User: The target is the mobilization protein MobC from an unclassified Pseudomonas, or possibly one domain of it.

Target sequence: MPEIEKASDKMVQINAQVPLSQRELLNQKARAAEMNVSQFVSRLITESTVEVTPGISKQLQELNACLGRINSNLNMLAKHANTYRENADALLIHYQLGQIGGDVRSVAELSQAIHLLSRKRKPRSAKKPAKAQQVPA

Starting binder sequence: NILKKLIKFLERLKEFLKKISKLFEDVQESLSIAEDKDGPPSREEVAKVVKEFVKIVKKLLKEFRERLKEILEELEEEEE

Predicted starting complex, target first:
Amino acid sequence: MPEIEKASDKMVQINAQVPLSQRELLNQKARAAEMNVSQFVSRLITESTVEVTPGISKQLQELNACLGRINSNLNMLAKHANTYRENADALLIHYQLGQIGGDVRSVAELSQAIHLLSRKRKPRSAKKPAKAQQVPA
Amino acid sequence: NILKKLIKFLERLKEFLKKISKLFEDVQESLSIAEDKDGPPSREEVAKVVKEFVKIVKKLLKEFRERLKEILEELEEEEE
């Protein structure tokens, strides 16, 4: 019977590009754990979790959905304005404008939230002090 | 640099939102003022104002949605 676990234990190469400071940090952490880099990365894959913070990408996707809703509501408003020439209700036009105004406000709120996330995500590699020789505990 | 592109996009979007908010207020005021004067505005006037508003906003929205899609694609590449 073939050893399925032995096939899953094969050492394979993975390729990734990271900032030089992160590669150095990886080496430091592996050494502190008394592991080679391969062992440390394998341990990270099996034991760590990636903390999911509402990221800029997800907030941008929500922004795009909101912009799409505004576009759809604008199409409906234009169709109603054409009908207004024949059988129109000014109150319905005011209502549709109100809905678009609400969506515009939502876009403004999302834009501000993404802007704040952008400031928190500033690249730290340009801010590393000259004492990068210290190993974080 | 994707972060610079995002910041520039957000700044342009903020200016767009201010412009649209003002246009929105102007359209609502135009409709409300006409209702207070001698009854509803003419059907041609309402249709013309609404069509122009929609035309301007849709053109700008298309530009922003296309730019946003590019930014999302670049963000996905850097995160992978």
């Amino acid at each position: 019977m073939p050893e399925i676990e032995k096939a899953s234990d094969k050492m394979v190469q993975i390729n990734a590009q990271v900032p030089l400071s992160q590669r150095e940090l990886l080496n430091q952490k592996a050494r502190a754990a008394e592991m080679n880099v391969s062992q440390f990365v394998s341990r990270l894959i099996t034991e760590s979790t990636v903390e999911v913070t509402p990221g800029i990408s997800k907030q941008l996707q929500e922004l795009n959905a909101c912009l799409g809703r505004i576009n759809s509501n604008l199409n409906m408003l234009a169709k109603h304005a054409n009908t207004y020439r024949e059988n129109a209700d000014a109150l319905l036009i005011h209502y549709q404008l109100g809905q678009i105004g609400g969506d515009v406000r939502s876009v403004a709120e999302l834009s501000q939230a993404i802007h704040l996330l952008s400031r928190k995500r500033k690249p730290r590699s340009a801010k590393k002090p000259a004492k990068a020789q210290q190993v974080p505990a | 640099n994707i972060l610079k592109k995002l910041i520039k996009f957000l700044e342009r979007l903020k200016e767009f939102l201010k412009k649209i908010s003002k246009l929105f207020e102007d359209v609502q005021e135009s409709l409300s003022i006409a209702e207070d004067k001698d009854g509803p505005p003419s059907r041609e006037e309402v249709a013309k104002v609404v069509k122009e508003f929609v035309k301007i906003v849709k053109k700008l929205l298309k530009e922003f949605r296309e730019r946003l899609k590019e930014i999302l694609e670049e963000l996905e590449e850097e995160e992978e």

Every structure and outcome here comes from computation, with no affinity measured in the laboratory.

The first trial is L10I/L72A, one mutation in each binder helix. How does it compare with the start?

Model: It underperforms in silico. Isoleucine moves the branch at position 10 closer to the backbone, and alanine removes most of the side chain at 72. Neither design is placed reliably on the target, so contacts cannot explain the loss or assign it to either mutation. The start remains the parent sequence.

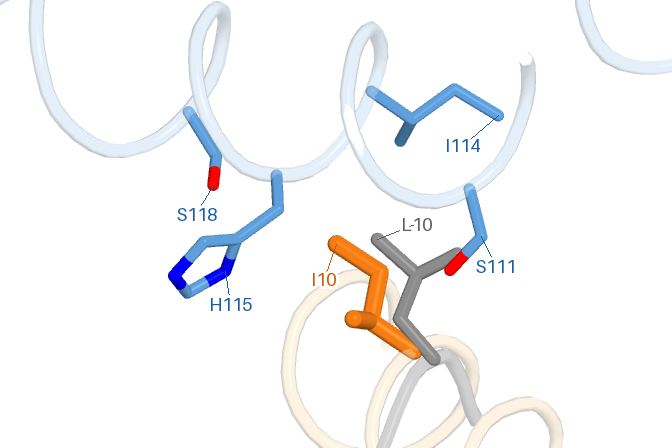
L10I beside target S111, I114, H115 and S118, with the old side chain gray, the new one orange and target residues blue. Here and below, any dashes link polar atoms that lie close in one sampled model; the text goes by what most predictions agree on, which may be fewer bonds.

User: What about L61V/L68I, both in the second helix?

Model: The pair gives a predicted gain and becomes the parent sequence. Where the start had no dependable placement, binder V61 now rests against target L67, and binder I68 against target L60, L63 and N64. These branched hydrocarbon side chains plausibly suit the leucine-rich stretch of target helix, though their separate contributions are unknown.

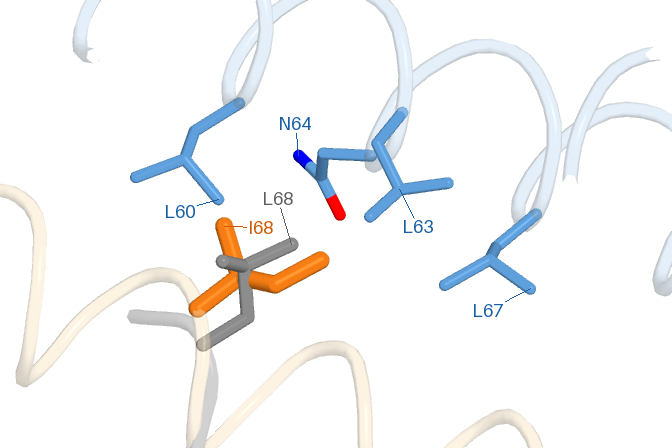
L68I with target L60, L63, N64 and L67.

User: What does V54I do, earlier in that helix?

Model: It makes no appreciable difference in silico. Valine and isoleucine both meet target L74, L77 and A78. This hydrophobic patch appears to accept one more carbon without rewarding it, and the parent sequence keeps valine.

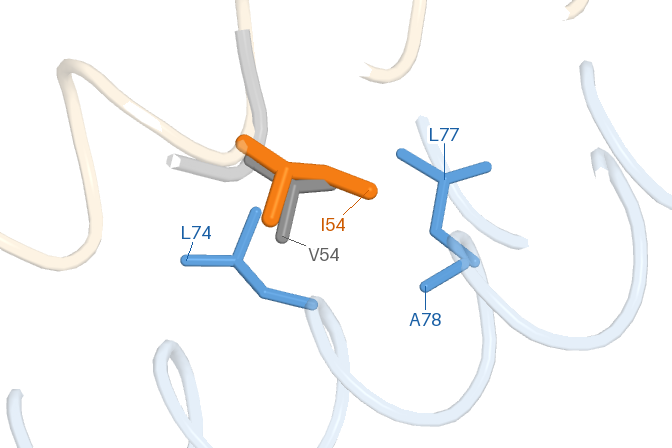
V54I with target L74, L77 and A78.

User: And I71Y, toward the end of the same helix?

Model: The prediction is essentially level, so the parent sequence stands. Isoleucine only grazes target L60, and tyrosine does the same, suggesting a peripheral position with room for a ring. Binder F9 loses its contact with target L63, at no evident overall cost.

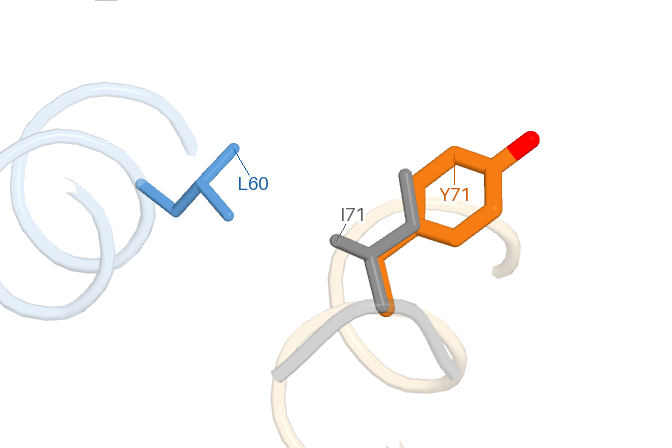
I71Y near target L60.

User: How does L6K, in the first helix, fare?

Model: It is a predicted loss. Binder L6 nestles among target I56, L60 and I114, whereas with lysine the model no longer settles on a binding arrangement. The likely cause is a charge placed among hydrocarbon side chains, which cannot replace the water it would shed. Leucine stays.

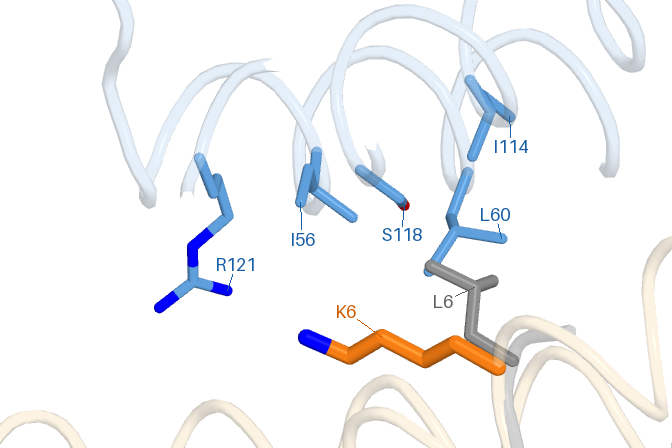
L6K with target I56, L60, I114, S118 and R121.

User: What happens with V61Y?

Model: This variant underperforms the parent sequence in silico. Valine lies against target L67, but tyrosine leaves the binder's placement uncertain. A large ring with a hydroxyl group may fit poorly where the helices run close together, so V61 is retained.

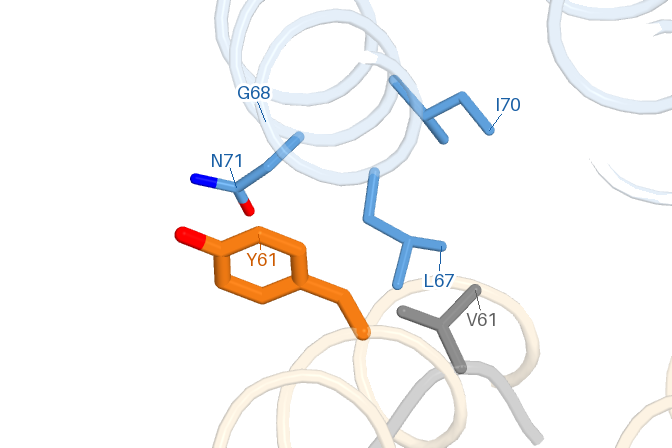
V61Y with target L67, G68, I70 and N71.

User: Does L13M, in the first helix, change anything?

Model: The predicted result is about the same. Leucine touches target L63 and V107, while methionine keeps only V107. A flexible hydrophobic side chain seems an adequate substitute here, but it offers no advantage and is not carried forward.

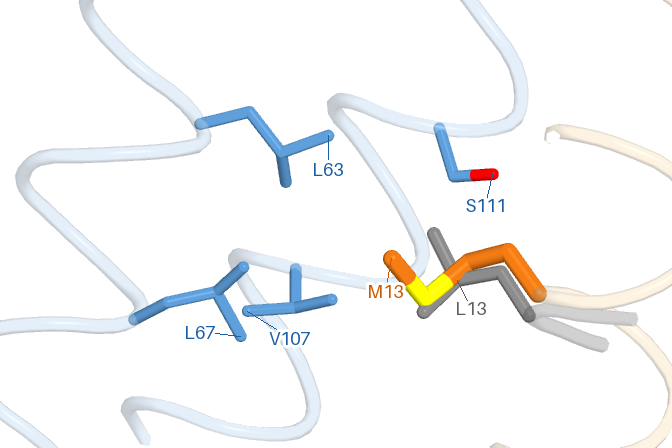
L13M with target L63, L67, V107 and S111.

User: What is the outcome of L72E?

Model: It brings a large predicted loss. Binder L72 covers target S57, L60 and Q61, and with glutamate there is no trustworthy model of the complex. Although two of those neighbors are polar, none offers a positive charge. Glutamate probably sacrifices hydrophobic contact with target L60 and brings in an unpaired charge as well. The parent sequence is unchanged.

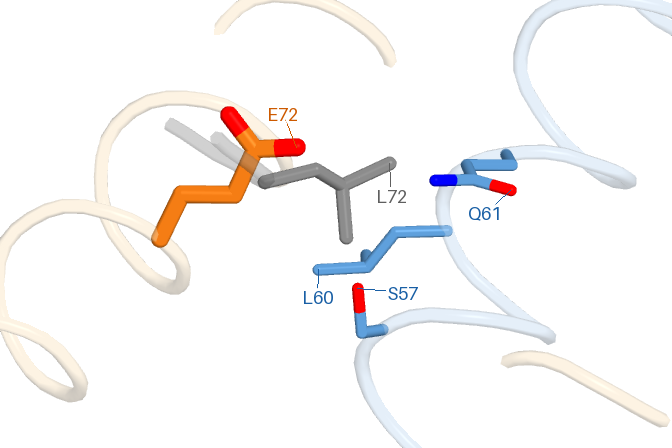
L72E with target S57, L60 and Q61.

User: How about V54F/E78Y, both in the second helix?

Model: The combination underperforms by a wide margin in silico and is set aside. In the parent sequence, V54 sits against target L74, L77 and A78, while E78 has no lasting target contact. The variant cannot be positioned with confidence. Crowding by phenylalanine is a reasonable suspicion, even though the smaller isoleucine fits, but neither mutation is tested alone.

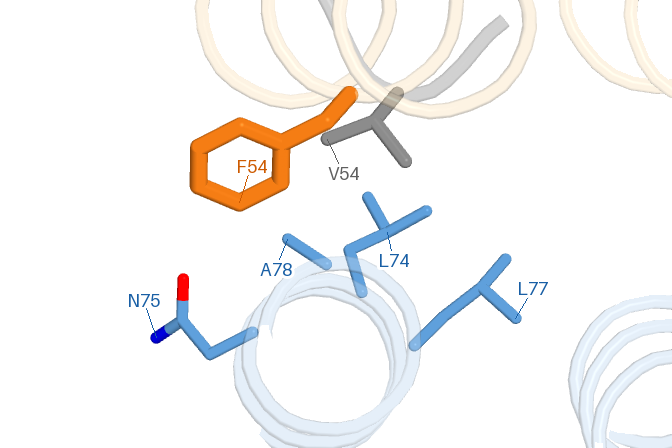
V54F with target L74, N75, L77 and A78.

User: What does R65P do in that helix?

Model: The result is a predicted loss, so arginine stays. Binder R65 hydrogen-bonds to both the side chain and backbone of target N64 and leans on L67 and G68. Proline keeps only the L67 contact. Binder F53 newly meets target L97, and binder V61 reaches target I70 and N71, but these additions apparently cannot offset the missing hydrogen bonds and proline's tendency to distort a helix.

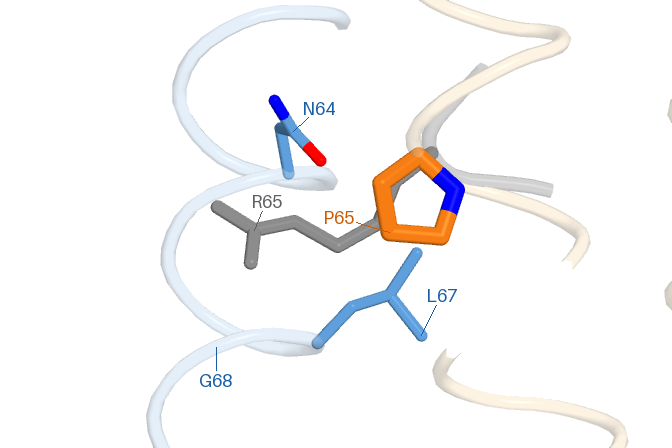
R65P with target N64, L67 and G68.

User: And I2L, at the binder's amino terminus?

Model: It performs on a par with the parent sequence in silico and is not adopted. Neither side chain engages the target consistently, which may explain the indifference. A contact appears between binder L75 and target S57 without shifting the outcome.

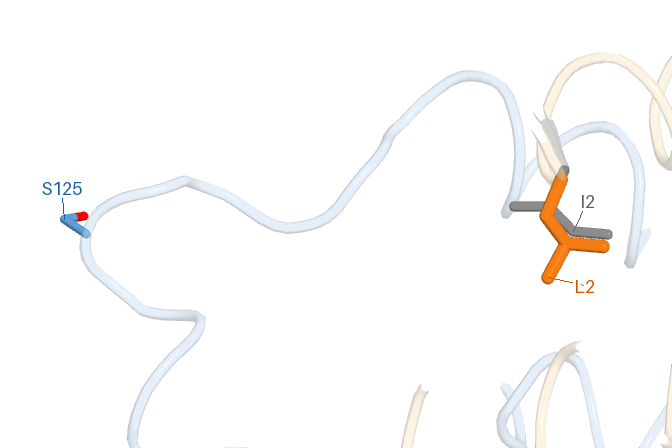
I2L near target S125.

User: How does L72Q compare?

Model: Glutamine underperforms leucine in silico. Leucine spans target S57, L60 and Q61; glutamine keeps L60 and hydrogen-bonds to the backbone of S57, but gives up Q61. Far away, binder R43 and V46 both lose contact with target Y84. The loss is milder than with glutamate, suggesting that this site prefers a hydrophobic side chain and tolerates a neutral amide better than a negative charge. L72 remains.

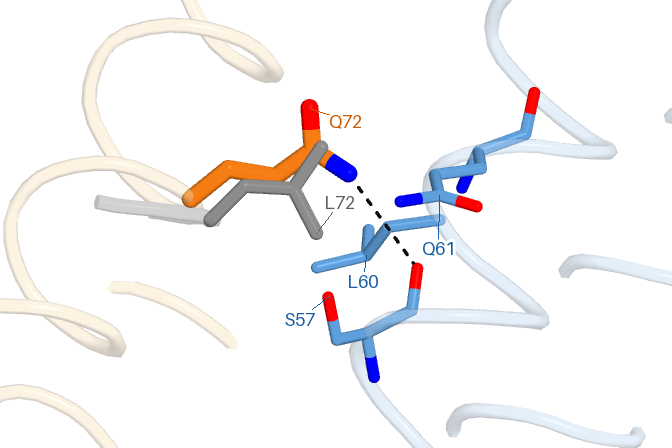
L72Q with target S57, L60 and Q61.

User: What about E35M, at the end of the first helix?

Model: It outperforms the parent sequence in silico and is carried forward. Glutamate has no persistent target partner, whereas methionine reaches target L91. Binder L31, one turn back, also gains a contact with target H94. Replacing a charge with a long nonpolar side chain plausibly extends the hydrophobic interface at this end.

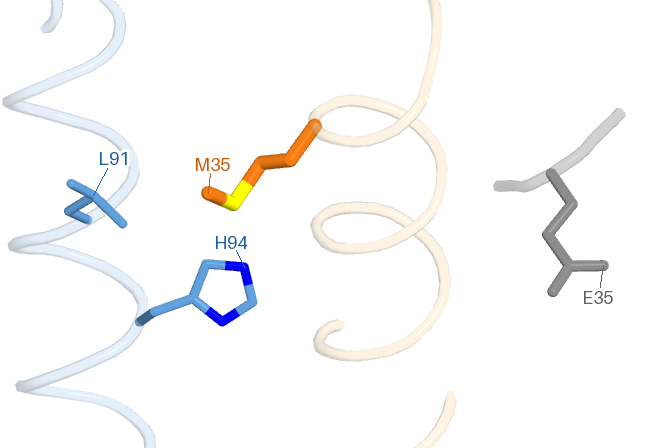
E35M with target L91 and H94, the old binder laid onto the new pose.

User: What comes of E79Y, near the carboxyl terminus?

Model: A predicted loss follows, and glutamate is kept. Neither residue holds a stable contact with the target, so the contacts do not explain this result.

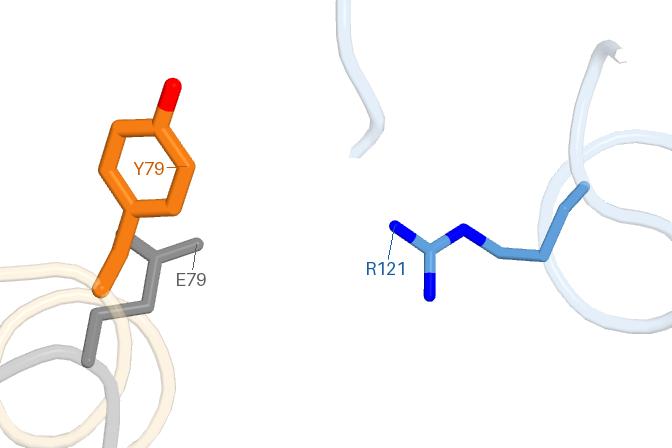
E79Y near target R121.

User: How does L10F do?

Model: It underperforms heavily in silico. Leucine fits against target S111, I114 and H115, and phenylalanine retains only the last two. Binder L6 also loses target L60 and I114, and binder L13 trades target L63 for S111. A new contact between binder P40 and target N87 does not rescue it. The ring seems to displace the first helix enough to spoil its neighbors' fit, so the parent sequence keeps L10.

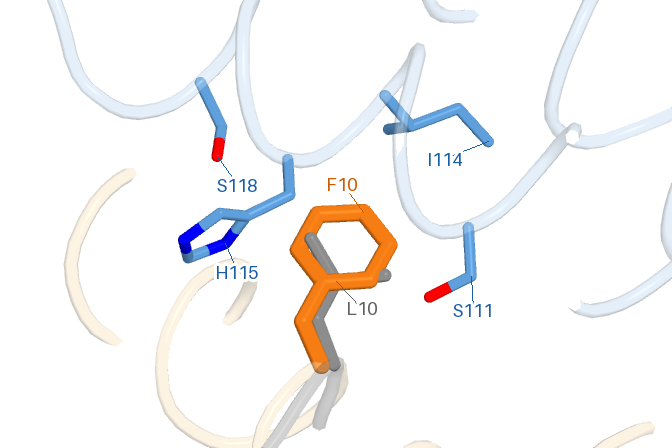
L10F with target S111, I114, H115 and S118.

User: What is the effect of K51E, in the second helix?

Model: It produces a large predicted gain and joins the parent sequence. Lysine hydrogen-bonds to target N82, while glutamate instead forms a salt bridge with target R85. Binder R43, previously in an unfavorable like-charge approach to that arginine, now lies along it and hydrogen-bonds to its backbone. Binder L31 also picks up target I93. The likely explanation is that reversing the charge turns a crowd of positive groups into a complementary arrangement.

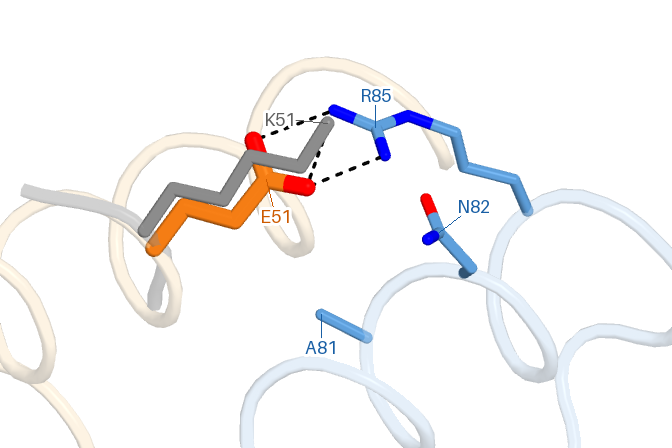
K51E with target A81, N82 and R85.

User: And I2V/L31A, both in the first helix?

Model: Together they underperform in silico, and neither is kept. Position 2 stays clear of the target with either residue. Binder L31 touches target I93 and H94, and alanine reaches neither, although binder M35 gains target A90. Shortening L31 is the more plausible cause, but the paired mutations leave that unproven.

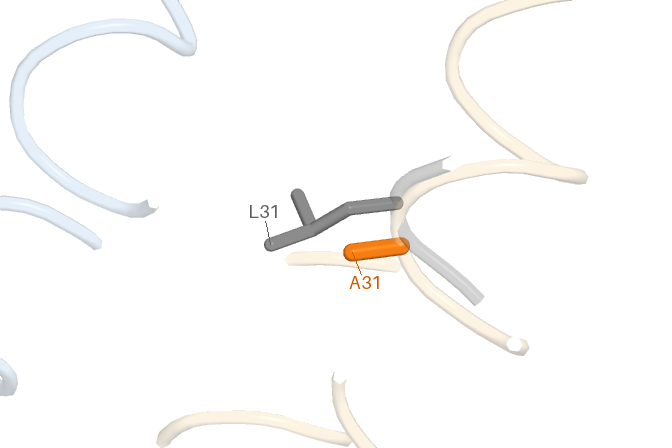
L31A with the old binder laid onto the new pose and no target residue close enough to draw.

User: What does V57Y do, in the second helix?

Model: It causes a large predicted loss. Valine contacts target L74, and with tyrosine the binder has no well-defined position. There is probably too little room for a bulky ring in this central part of the interface, so valine stays.

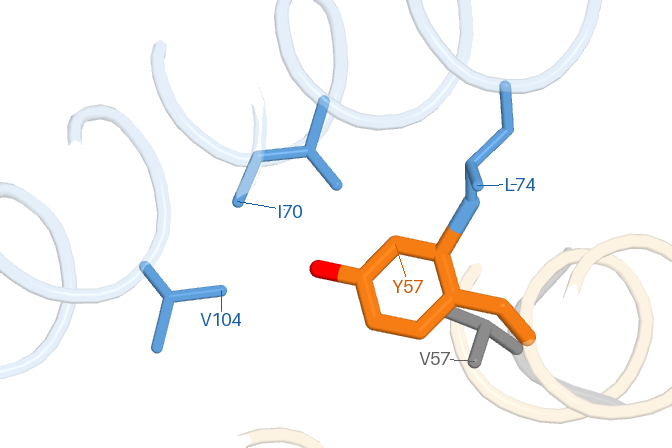
V57Y with target I70, L74 and V104.

User: Which design is best overall, and what does this target want from a binder?

Model: The best carries E35M/K51E/L61V/L68I. It far outperforms the start in silico, and its interface is predicted with confidence.

Final binder sequence: NILKKLIKFLERLKEFLKKISKLFEDVQESLSIAMDKDGPPSREEVAKVVEEFVKIVKKLVKEFRERIKEILEELEEEEE

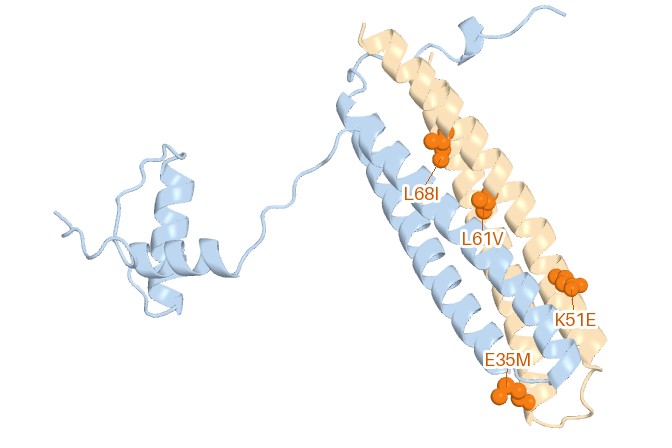
The final complex, with the target pale blue, the binder pale orange and side chains that differ from the start as orange spheres.

The predictions favor two helices presenting a long hydrophobic face. On the binder's first helix, L6, L10 and L13 cover the region around target L60, L63, V107 and I114. Binder L17, I20, F24, V27 and L31 continue the stripe from target A108 to I93. Methionine is favored over glutamate at binder position 35, though it has no steady contact in the final model.

On the binder's second helix, V50, F53, V54 and V57 gather around target L74 and L77, V61 meets target L67, and I68 and L72 meet target L60. The predictions favor compact aliphatic side chains at 54, 57 and 61, and leucine at 72.

Polar groups appear most useful where they have a matching partner. Binder E51 and E44 form salt bridges with target R85, binder R43 hydrogen-bonds to the backbone of target R85 and E86, and binder K58 and R65 hydrogen-bond to target N75 and N64, respectively. Of these positions, only 51 and 65 are tested by mutation.

In the binder, the predictions argue against lysine at 6 or 51, glutamate or glutamine at 72, proline at 65, and aromatic rings at 10, 57, 61 and possibly 54. Tyrosine at 79 is also disfavored, for unclear reasons. Overall, they favor nonpolar side chains sized to the space along the target's helices, with negative charge facing target R85.